Q: The target is a SWIM-type domain-containing protein from an Acidobacteriota bacterium. The site mixes greasy side chains with lysines and arginines, so a binder must cover nonpolar surface while accommodating positive charge. How does this 89-residue minibinder approach it?

Target: MFILKGIEQLTNAISKAKKIRPRVEFDRFGRYRVSGSKGGYYTVICKKSDNNYKTVECTCKGAEQGLACYHAAAALSLHIGLARRQQTAE

Starting binder, the first baseline: SDEELAEEMLKTIKKKAKKHDPDLAKEYVKYFKKAMKIARKYGKFLEVMGGMPFFGPAPNMSPEDKKEFEKLSDKVDALALKAQIPENF

In silico complex, binder last:
Amino acid sequence: MFILKGIEQLTNAISKAKKIRPRVEFDRFGRYRVSGSKGGYYTVICKKSDNNYKTVECTCKGAEQGLACYHAAAALSLHIGLARRQQTAE
Amino acid sequence: SDEELAEEMLKTIKKKAKKHDPDLAKEYVKYFKKAMKIARKYGKFLEVMGGMPFFGPAPNMSPEDKKEFEKLSDKVDALALKAQIPENF
Repeated sequence: MFILKGIEQLTNAISKAKKIRPRVEFDRFGRYRVSGSKGGYYTVICKKSDNNYKTVECTCKGAEQGLACYHAAAALSLHIGLARRQQTAE
Repeated sequence: SDEELAEEMLKTIKKKAKKHDPDLAKEYVKYFKKAMKIARKYGKFLEVMGGMPFFGPAPNMSPEDKKEFEKLSDKVDALALKAQIPENF
């Protein structure tokens, strides 16, 4: 899990996601499945925490250490697009 | 065109960022302009990932331009994404 604060962590994750181009599947608002190596999928959760920080979690091993993984970057781009659409629809 | 779409993205993202984080807005504009100096030489430089447009290298981009553009575009895309994070996250 990481908090959306730093640009450098996000830049590295985006760079890798643009190269790998993983598949992102919608489950529900804030919950996405992202393809990994070897045909598996990882779950990415985008939400606000109790102290109102915006957080991203991924079930991959890299995310266990608080790193921004490329799965999170790919899912985050979809999540933000969906959240913006909800805002403008109001 | 990709250039027209990118300029509309600039207007929208700059406005959003300036309201809540003026330093982010300044940095976004800085890197956007640098990336566009390269990108406008090529007609196709936007790609879709996760339903949002991102800066990707044109297929015919020279190796020198590609190397520089990739560094700039990754930064632009990260700044753009952060600037668009809504309160209804």

A: All structures and outcomes here are computed, not measured. The binder's third helix lies against the target's helices, its short strands sit near target Lys18 and Ser77, and its tail reaches the target's strands.

Q: Is p.Asp77Arg an improvement over the baseline?

A: No, it is a large predicted step backward. Binder Asp77 forms a salt bridge with target Lys18, whereas the arginine variant has no reliable bound arrangement. Replacing an attraction with like charges is the probable cause.

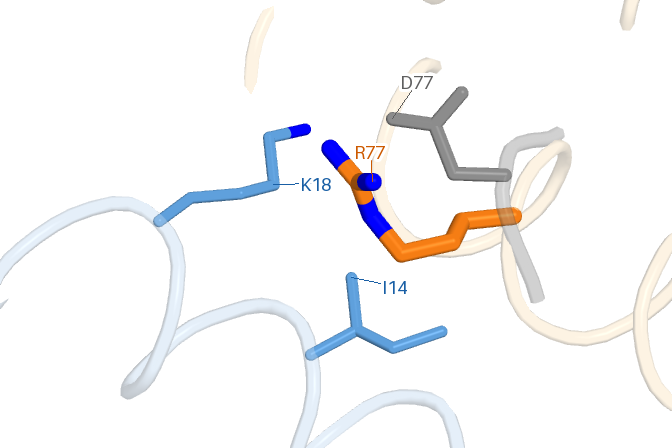
The p.Asp77Arg variant laid onto the baseline pose, with the old side chain gray, the new one orange, and target Ile14 and Lys18 blue. These views use one predicted model apiece and draw its polar contacts as dashes; the text counts only contacts that most of the models share.

Q: Is p.Gly56Met enhancing, neutral or detrimental for affinity?

A: Enhancing, by prediction, so it becomes the baseline. Glycine in this binder loop makes no lasting contact, while methionine rests against target Lys18 and Arg21. Their charged tips sit on hydrocarbon stems, which a flexible nonpolar side chain can plausibly cover.

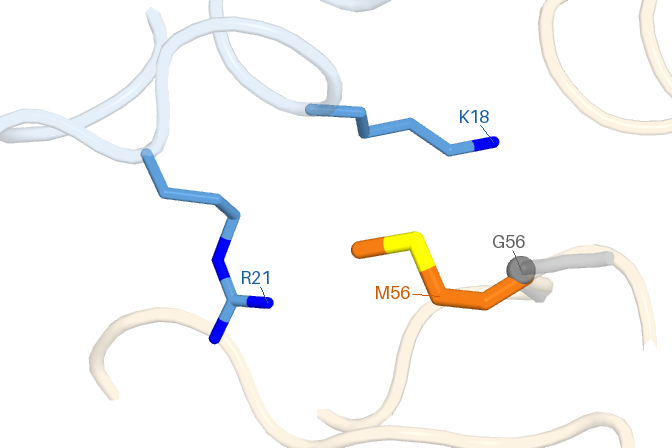
The p.Gly56Met edit beside target Lys18 and Arg21.

Q: Does p.Met49Ile leave the target bound more firmly?

A: No, about as firmly in the model, and the baseline stands. This residue in the binder's first strand trades contact with target Ala17 for Ala74, keeping Lys18 and a backbone hydrogen bond to Ser77. The exchange seems even.

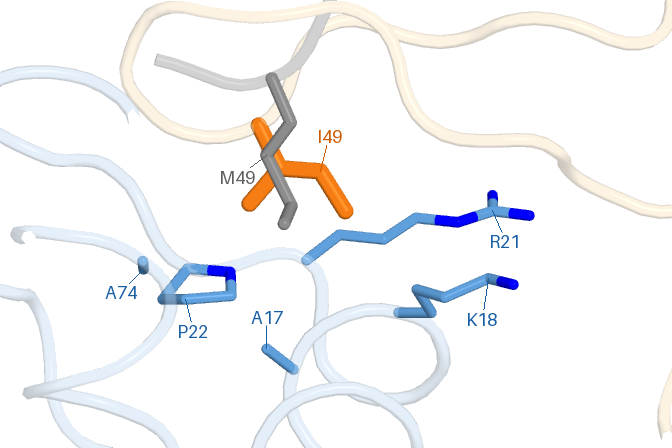
The p.Met49Ile edit among target Ala17, Lys18, Arg21 and Ala74.

Q: Does p.Phe89Thr favor or disfavor binding?

A: It disfavors predicted binding and is dropped. The binder's terminal phenylalanine nestles among target Cys46, Lys47, Lys54, Leu76 and His79. Threonine leaves them all and touches Lys48, probably being too short and polar to fill that pocket.

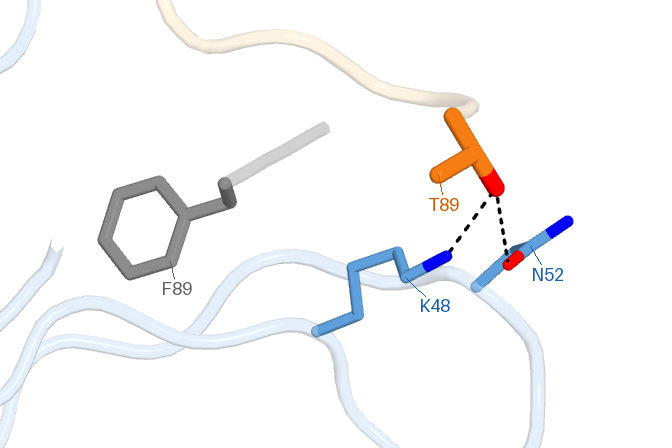
The p.Phe89Thr edit near target Lys48 and Asn52, with the old binder laid onto the new pose.

Q: What is the effect of p.Phe89Met?

A: Neutral, as computed, so phenylalanine stays. Methionine retains target Cys46, Lys54, Leu76 and His79, exchanging Lys47 for Thr55. A long, pliable nonpolar chain can apparently stand in for the ring.

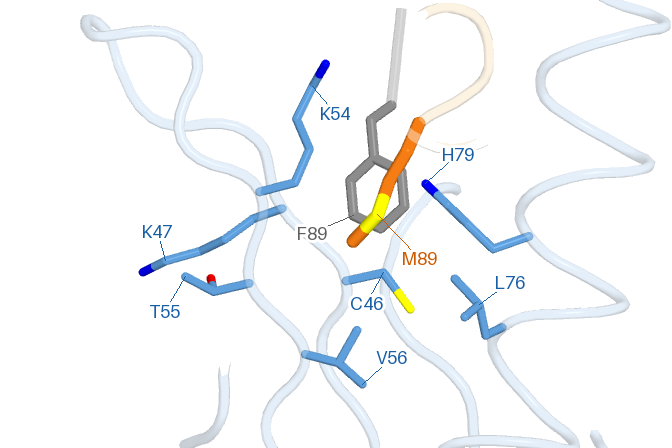
The p.Phe89Met edit among target Cys46, Lys54, Thr55, Leu76 and His79.

Q: What consequence does p.Leu79Met have?

A: Essentially none for predicted binding, and it is not kept. Both side chains lean on target Ile7 from the binder's third helix. Binder Leu24 also gains contact with Ile7, without evident benefit.

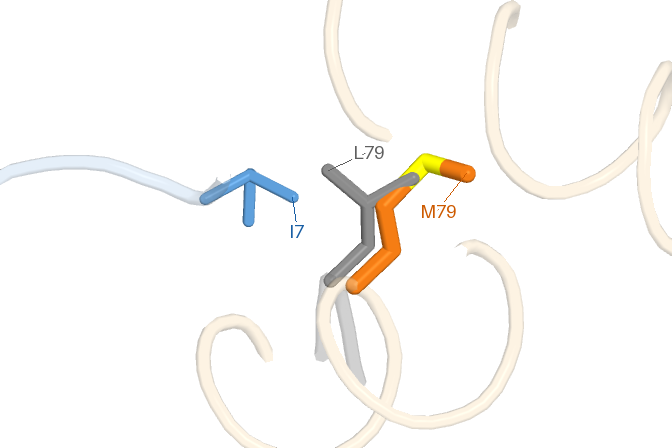
The p.Leu79Met edit beside target Ile7.

Q: Does p.Ser73Ala improve on the baseline?

A: No, it is predicted to be on par, so serine remains. Alanine in this third-helix position gives up a hydrogen bond to target Lys18 and only grazes it. That bond seems dispensable, perhaps because the lysine has acidic partners on the binder too.

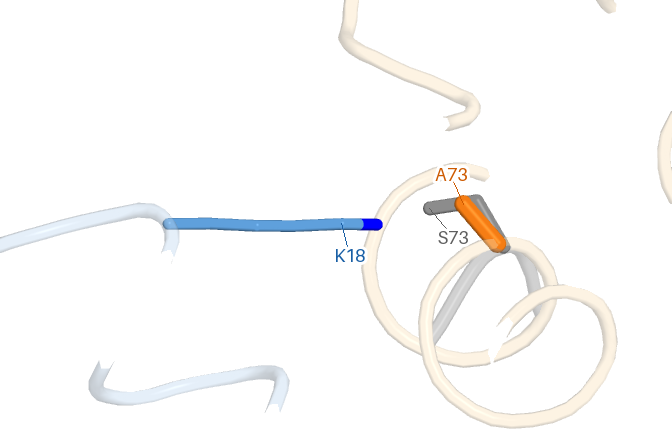
The p.Ser73Ala edit beside target Lys18.

Q: How would you classify p.Met52Phe?

A: Neutral for modelled affinity, leaving the baseline unchanged. Methionine in the binder's second strand lies against target Ser77 and Ile80, and the ring adds Gly81 and Arg84. There is evidently room, but wider coverage alone brings no gain.

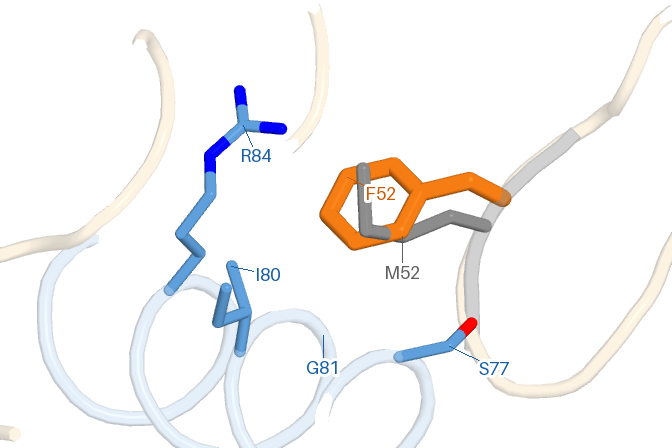
The p.Met52Phe edit against target Ser77, Ile80, Gly81 and Arg84.

Q: Is the target held more firmly with p.Ala78Gly?

A: No, less firmly by prediction, so alanine stays. Its methyl group tucks against target Leu10 and Thr11, whereas glycine merely brushes Ile7 and Ile14. Removing the methyl probably leaves a gap, and glycine may also loosen the binder's third helix.

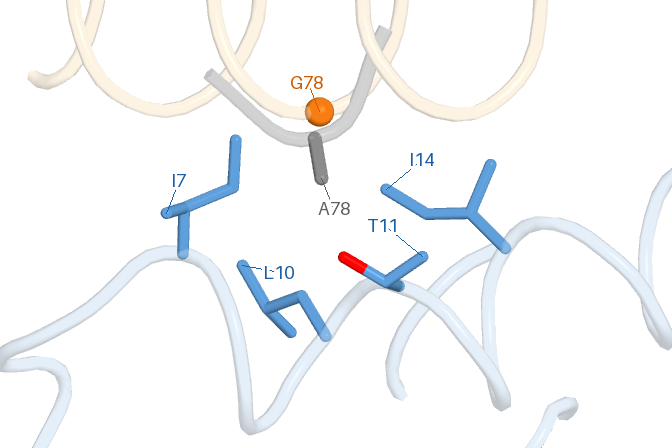
The p.Ala78Gly edit facing target Ile7, Leu10, Thr11 and Ile14.

Q: Does p.Leu81Phe help or hinder binding?

A: It is predicted to hinder it and is discarded. This third-helix leucine fits among target Leu10, Leu76, Ser77 and Ile80. Phenylalanine swaps Leu10 for Ile14, while binder Ala78 loses its contacts with target Leu10 and Thr11. The ring may be too bulky, disturbing the neighboring fit.

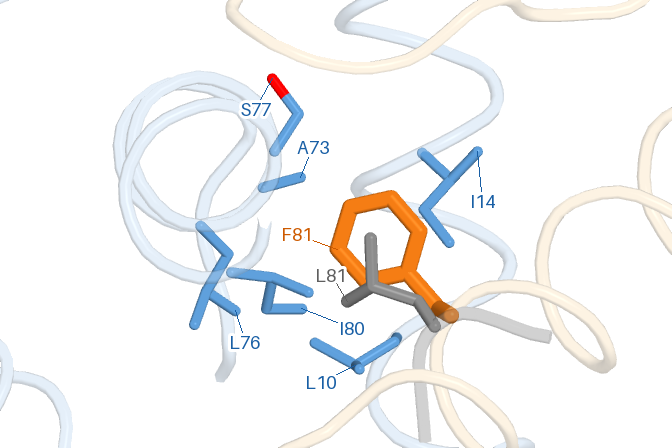
The p.Leu81Phe edit among target Leu10, Ile14, Leu76, Ser77 and Ile80.

Q: What is the effect of p.Met49Leu, briefly?

A: Neutral in the prediction, so methionine is retained. Leucine keeps target Ala17, Lys18 and the backbone bond to Ser77, and adds Arg21. Taken with isoleucine, this suggests the position accepts several nonpolar shapes of similar size.

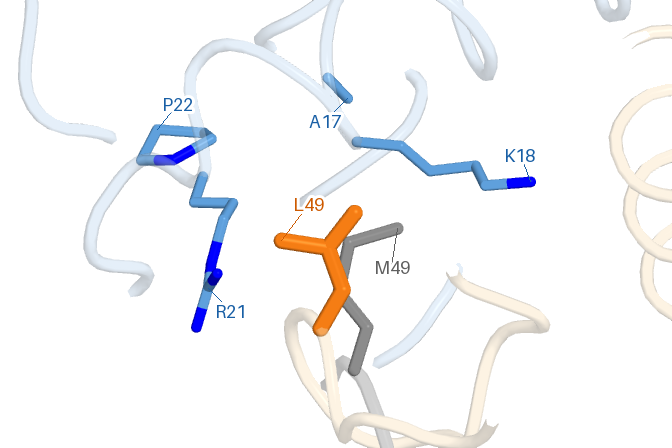
The p.Met49Leu edit beside target Ala17, Lys18 and Arg21.

Q: What follows for binding from p.Val48Gln?

A: Predicted binding is about unchanged, and valine stays. In the binder's first strand, it has a backbone hydrogen bond to target Arg21, which glutamine only skims. Neither that bond nor this side chain appears to contribute much.

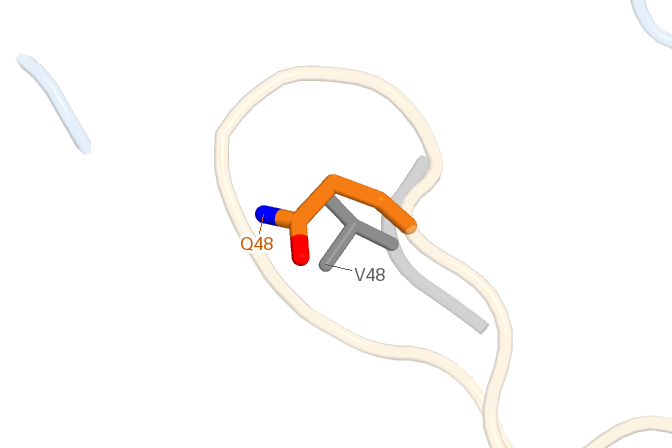
The p.Val48Gln edit, with no target residue close enough to be drawn.

Q: Is p.Leu81Tyr an improvement?

A: No, it is a predicted step backward, so leucine remains. Tyrosine keeps leucine's partners, adds target Ile14 and hydrogen-bonds to the backbone of target Ala73. The longer contact list does not explain the decline. Since phenylalanine also fares worse, an aromatic ring probably crowds this spot.

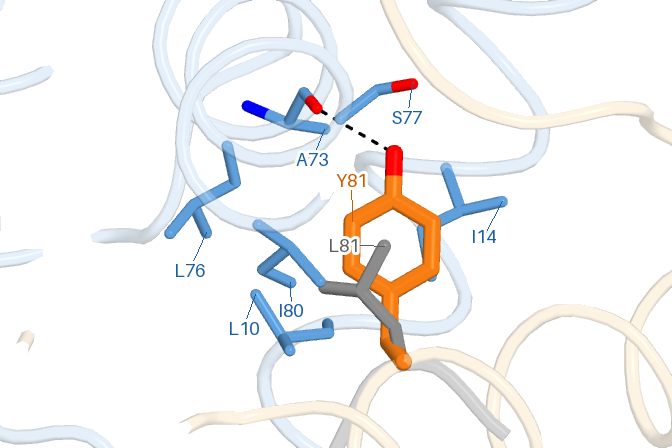
The p.Leu81Tyr edit among target Leu10, Ile14, Ala73, Leu76, Ser77 and Ile80.

Q: Is p.Gln84Ala enhancing, neutral or detrimental?

A: Neutral, as modelled, and it is not adopted. Glutamine late in the binder's third helix hydrogen-bonds to target Arg84, while alanine makes only glancing contact with Ile80 and Arg84. Water may readily replace the lost partner.

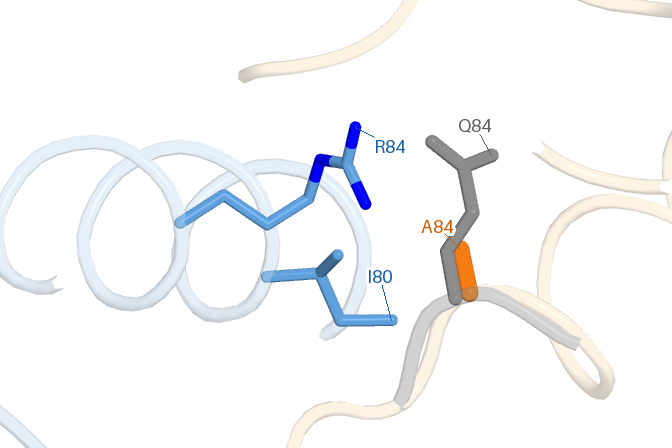
The p.Gln84Ala edit near target Ile80 and Arg84.

Q: Does p.Glu87Phe give a firmer hold?

A: Yes, firmer by prediction, and it joins p.Gly56Met in the baseline. Glutamate in the binder's tail has salt bridges to target Lys48 and Lys54, plus a backbone bond to Lys48. Phenylalanine gives these up and scarcely meets target Gln87, so its own contacts do not explain the gain.

Elsewhere, binder Thr12 gains a hydrogen bond to target Arg84, binder Gly51 and Met52 gain backbone bonds to target Ser77, and binder Lys16 no longer sits close to the like-charged Arg84. The binder may simply settle better overall.

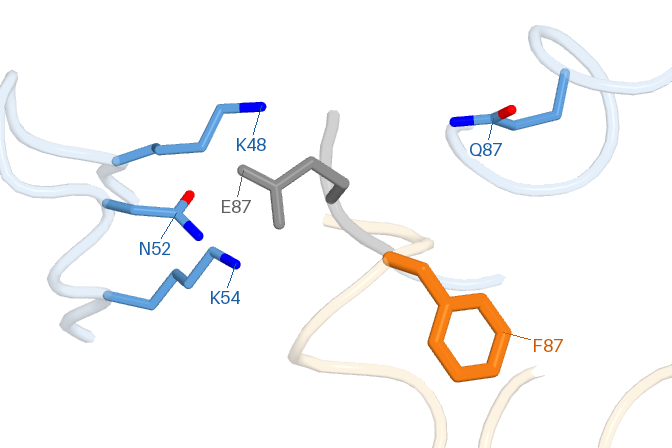
The p.Glu87Phe edit near target Lys48, Lys54 and Gln87.

Q: Is p.Phe89Leu favorable or unfavorable?

A: Strongly unfavorable for predicted binding, so phenylalanine stays. In this baseline the ring contacts target Cys46, Lys47, Lys54, Val56, Leu76 and His79, but leucine finds no lasting partner. Being nonpolar seems insufficient: leucine may lack the reach of phenylalanine or methionine, though methionine was assessed on the previous baseline.

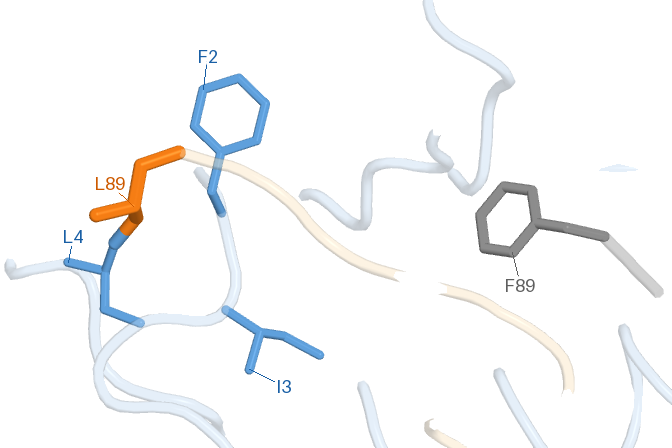
The p.Phe89Leu edit near target Phe2, Ile3 and Leu4, with the old binder laid onto the new pose.

Q: What does p.Leu79His do to binding?

A: Nothing, near enough, in the model, and the baseline holds. Histidine touches target Ile7 just as leucine does, although binder Lys75 loses its contact there. Tolerance of both methionine and a polar ring suggests a position at the rim of the interface.

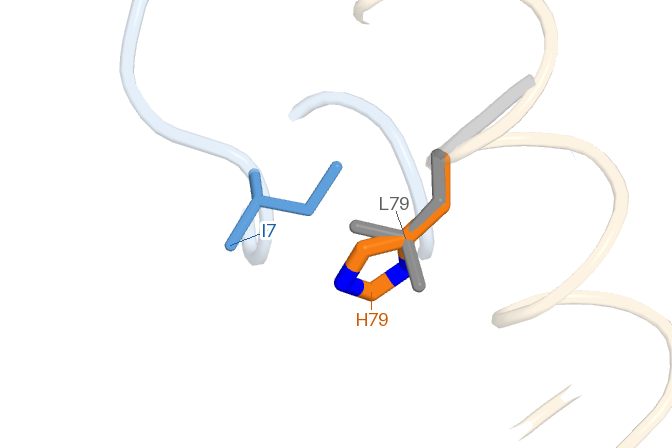
The p.Leu79His edit beside target Ile7.

Q: What is the consequence of p.Pro86Asn?

A: Predicted binding becomes weaker, so proline is kept. Its backbone hydrogen-bonds to target Lys54, which asparagine hardly reaches. The bonds from binder Thr12 to target Arg84, and from binder Gly51 and Met52 to target Ser77, also disappear. Proline's rigidity probably helps hold the tail in place.

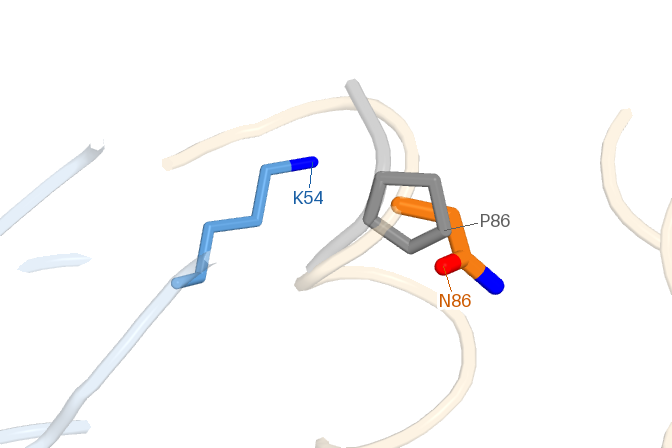
The p.Pro86Asn edit beside target Lys54.

Q: Which design comes out best overall?

A: The one carrying p.Gly56Met + p.Glu87Phe. It is predicted to bind far better than the starting design, and its interface is modelled with confidence.

Final binder: SDEELAEEMLKTIKKKAKKHDPDLAKEYVKYFKKAMKIARKYGKFLEVMGGMPFFMPAPNMSPEDKKEFEKLSDKVDALALKAQIPFNF

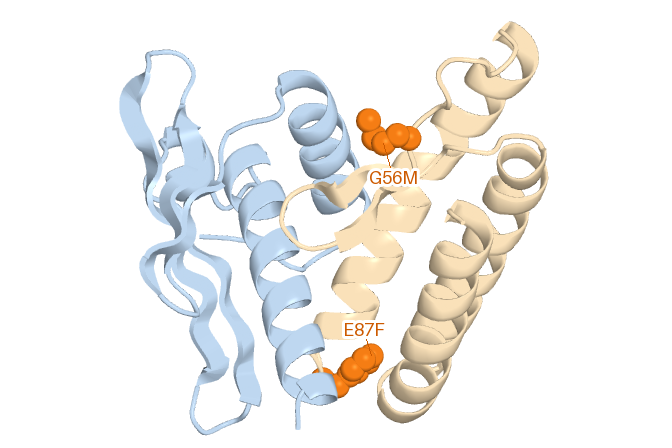
The final complex, with the target pale blue, the binder pale orange, and the side chains from p.Gly56Met + p.Glu87Phe as orange spheres.

Q: What does this target want from a binder?

A: The predictions favor an acidic binder residue at 77 facing target Lys18, with a nonpolar side chain such as Met56 alongside that lysine. On the binder's third helix, they favor the small methyl of Ala78 and the aliphatic Leu81 against the target's helices. In the tail, they favor a rigid Pro86, phenylalanine over glutamate at 87 for uncertain reasons, and phenylalanine or possibly methionine at 89 to fill the pocket by target Cys46, Leu76 and His79.

Binder positions 48, 49, 52, 73, 79 and 84 tolerate the substitutions tried, without predicted gain. The predictions argue against arginine at 77, glycine at 78, aromatic rings at 81, asparagine at 86, and threonine or leucine at 89.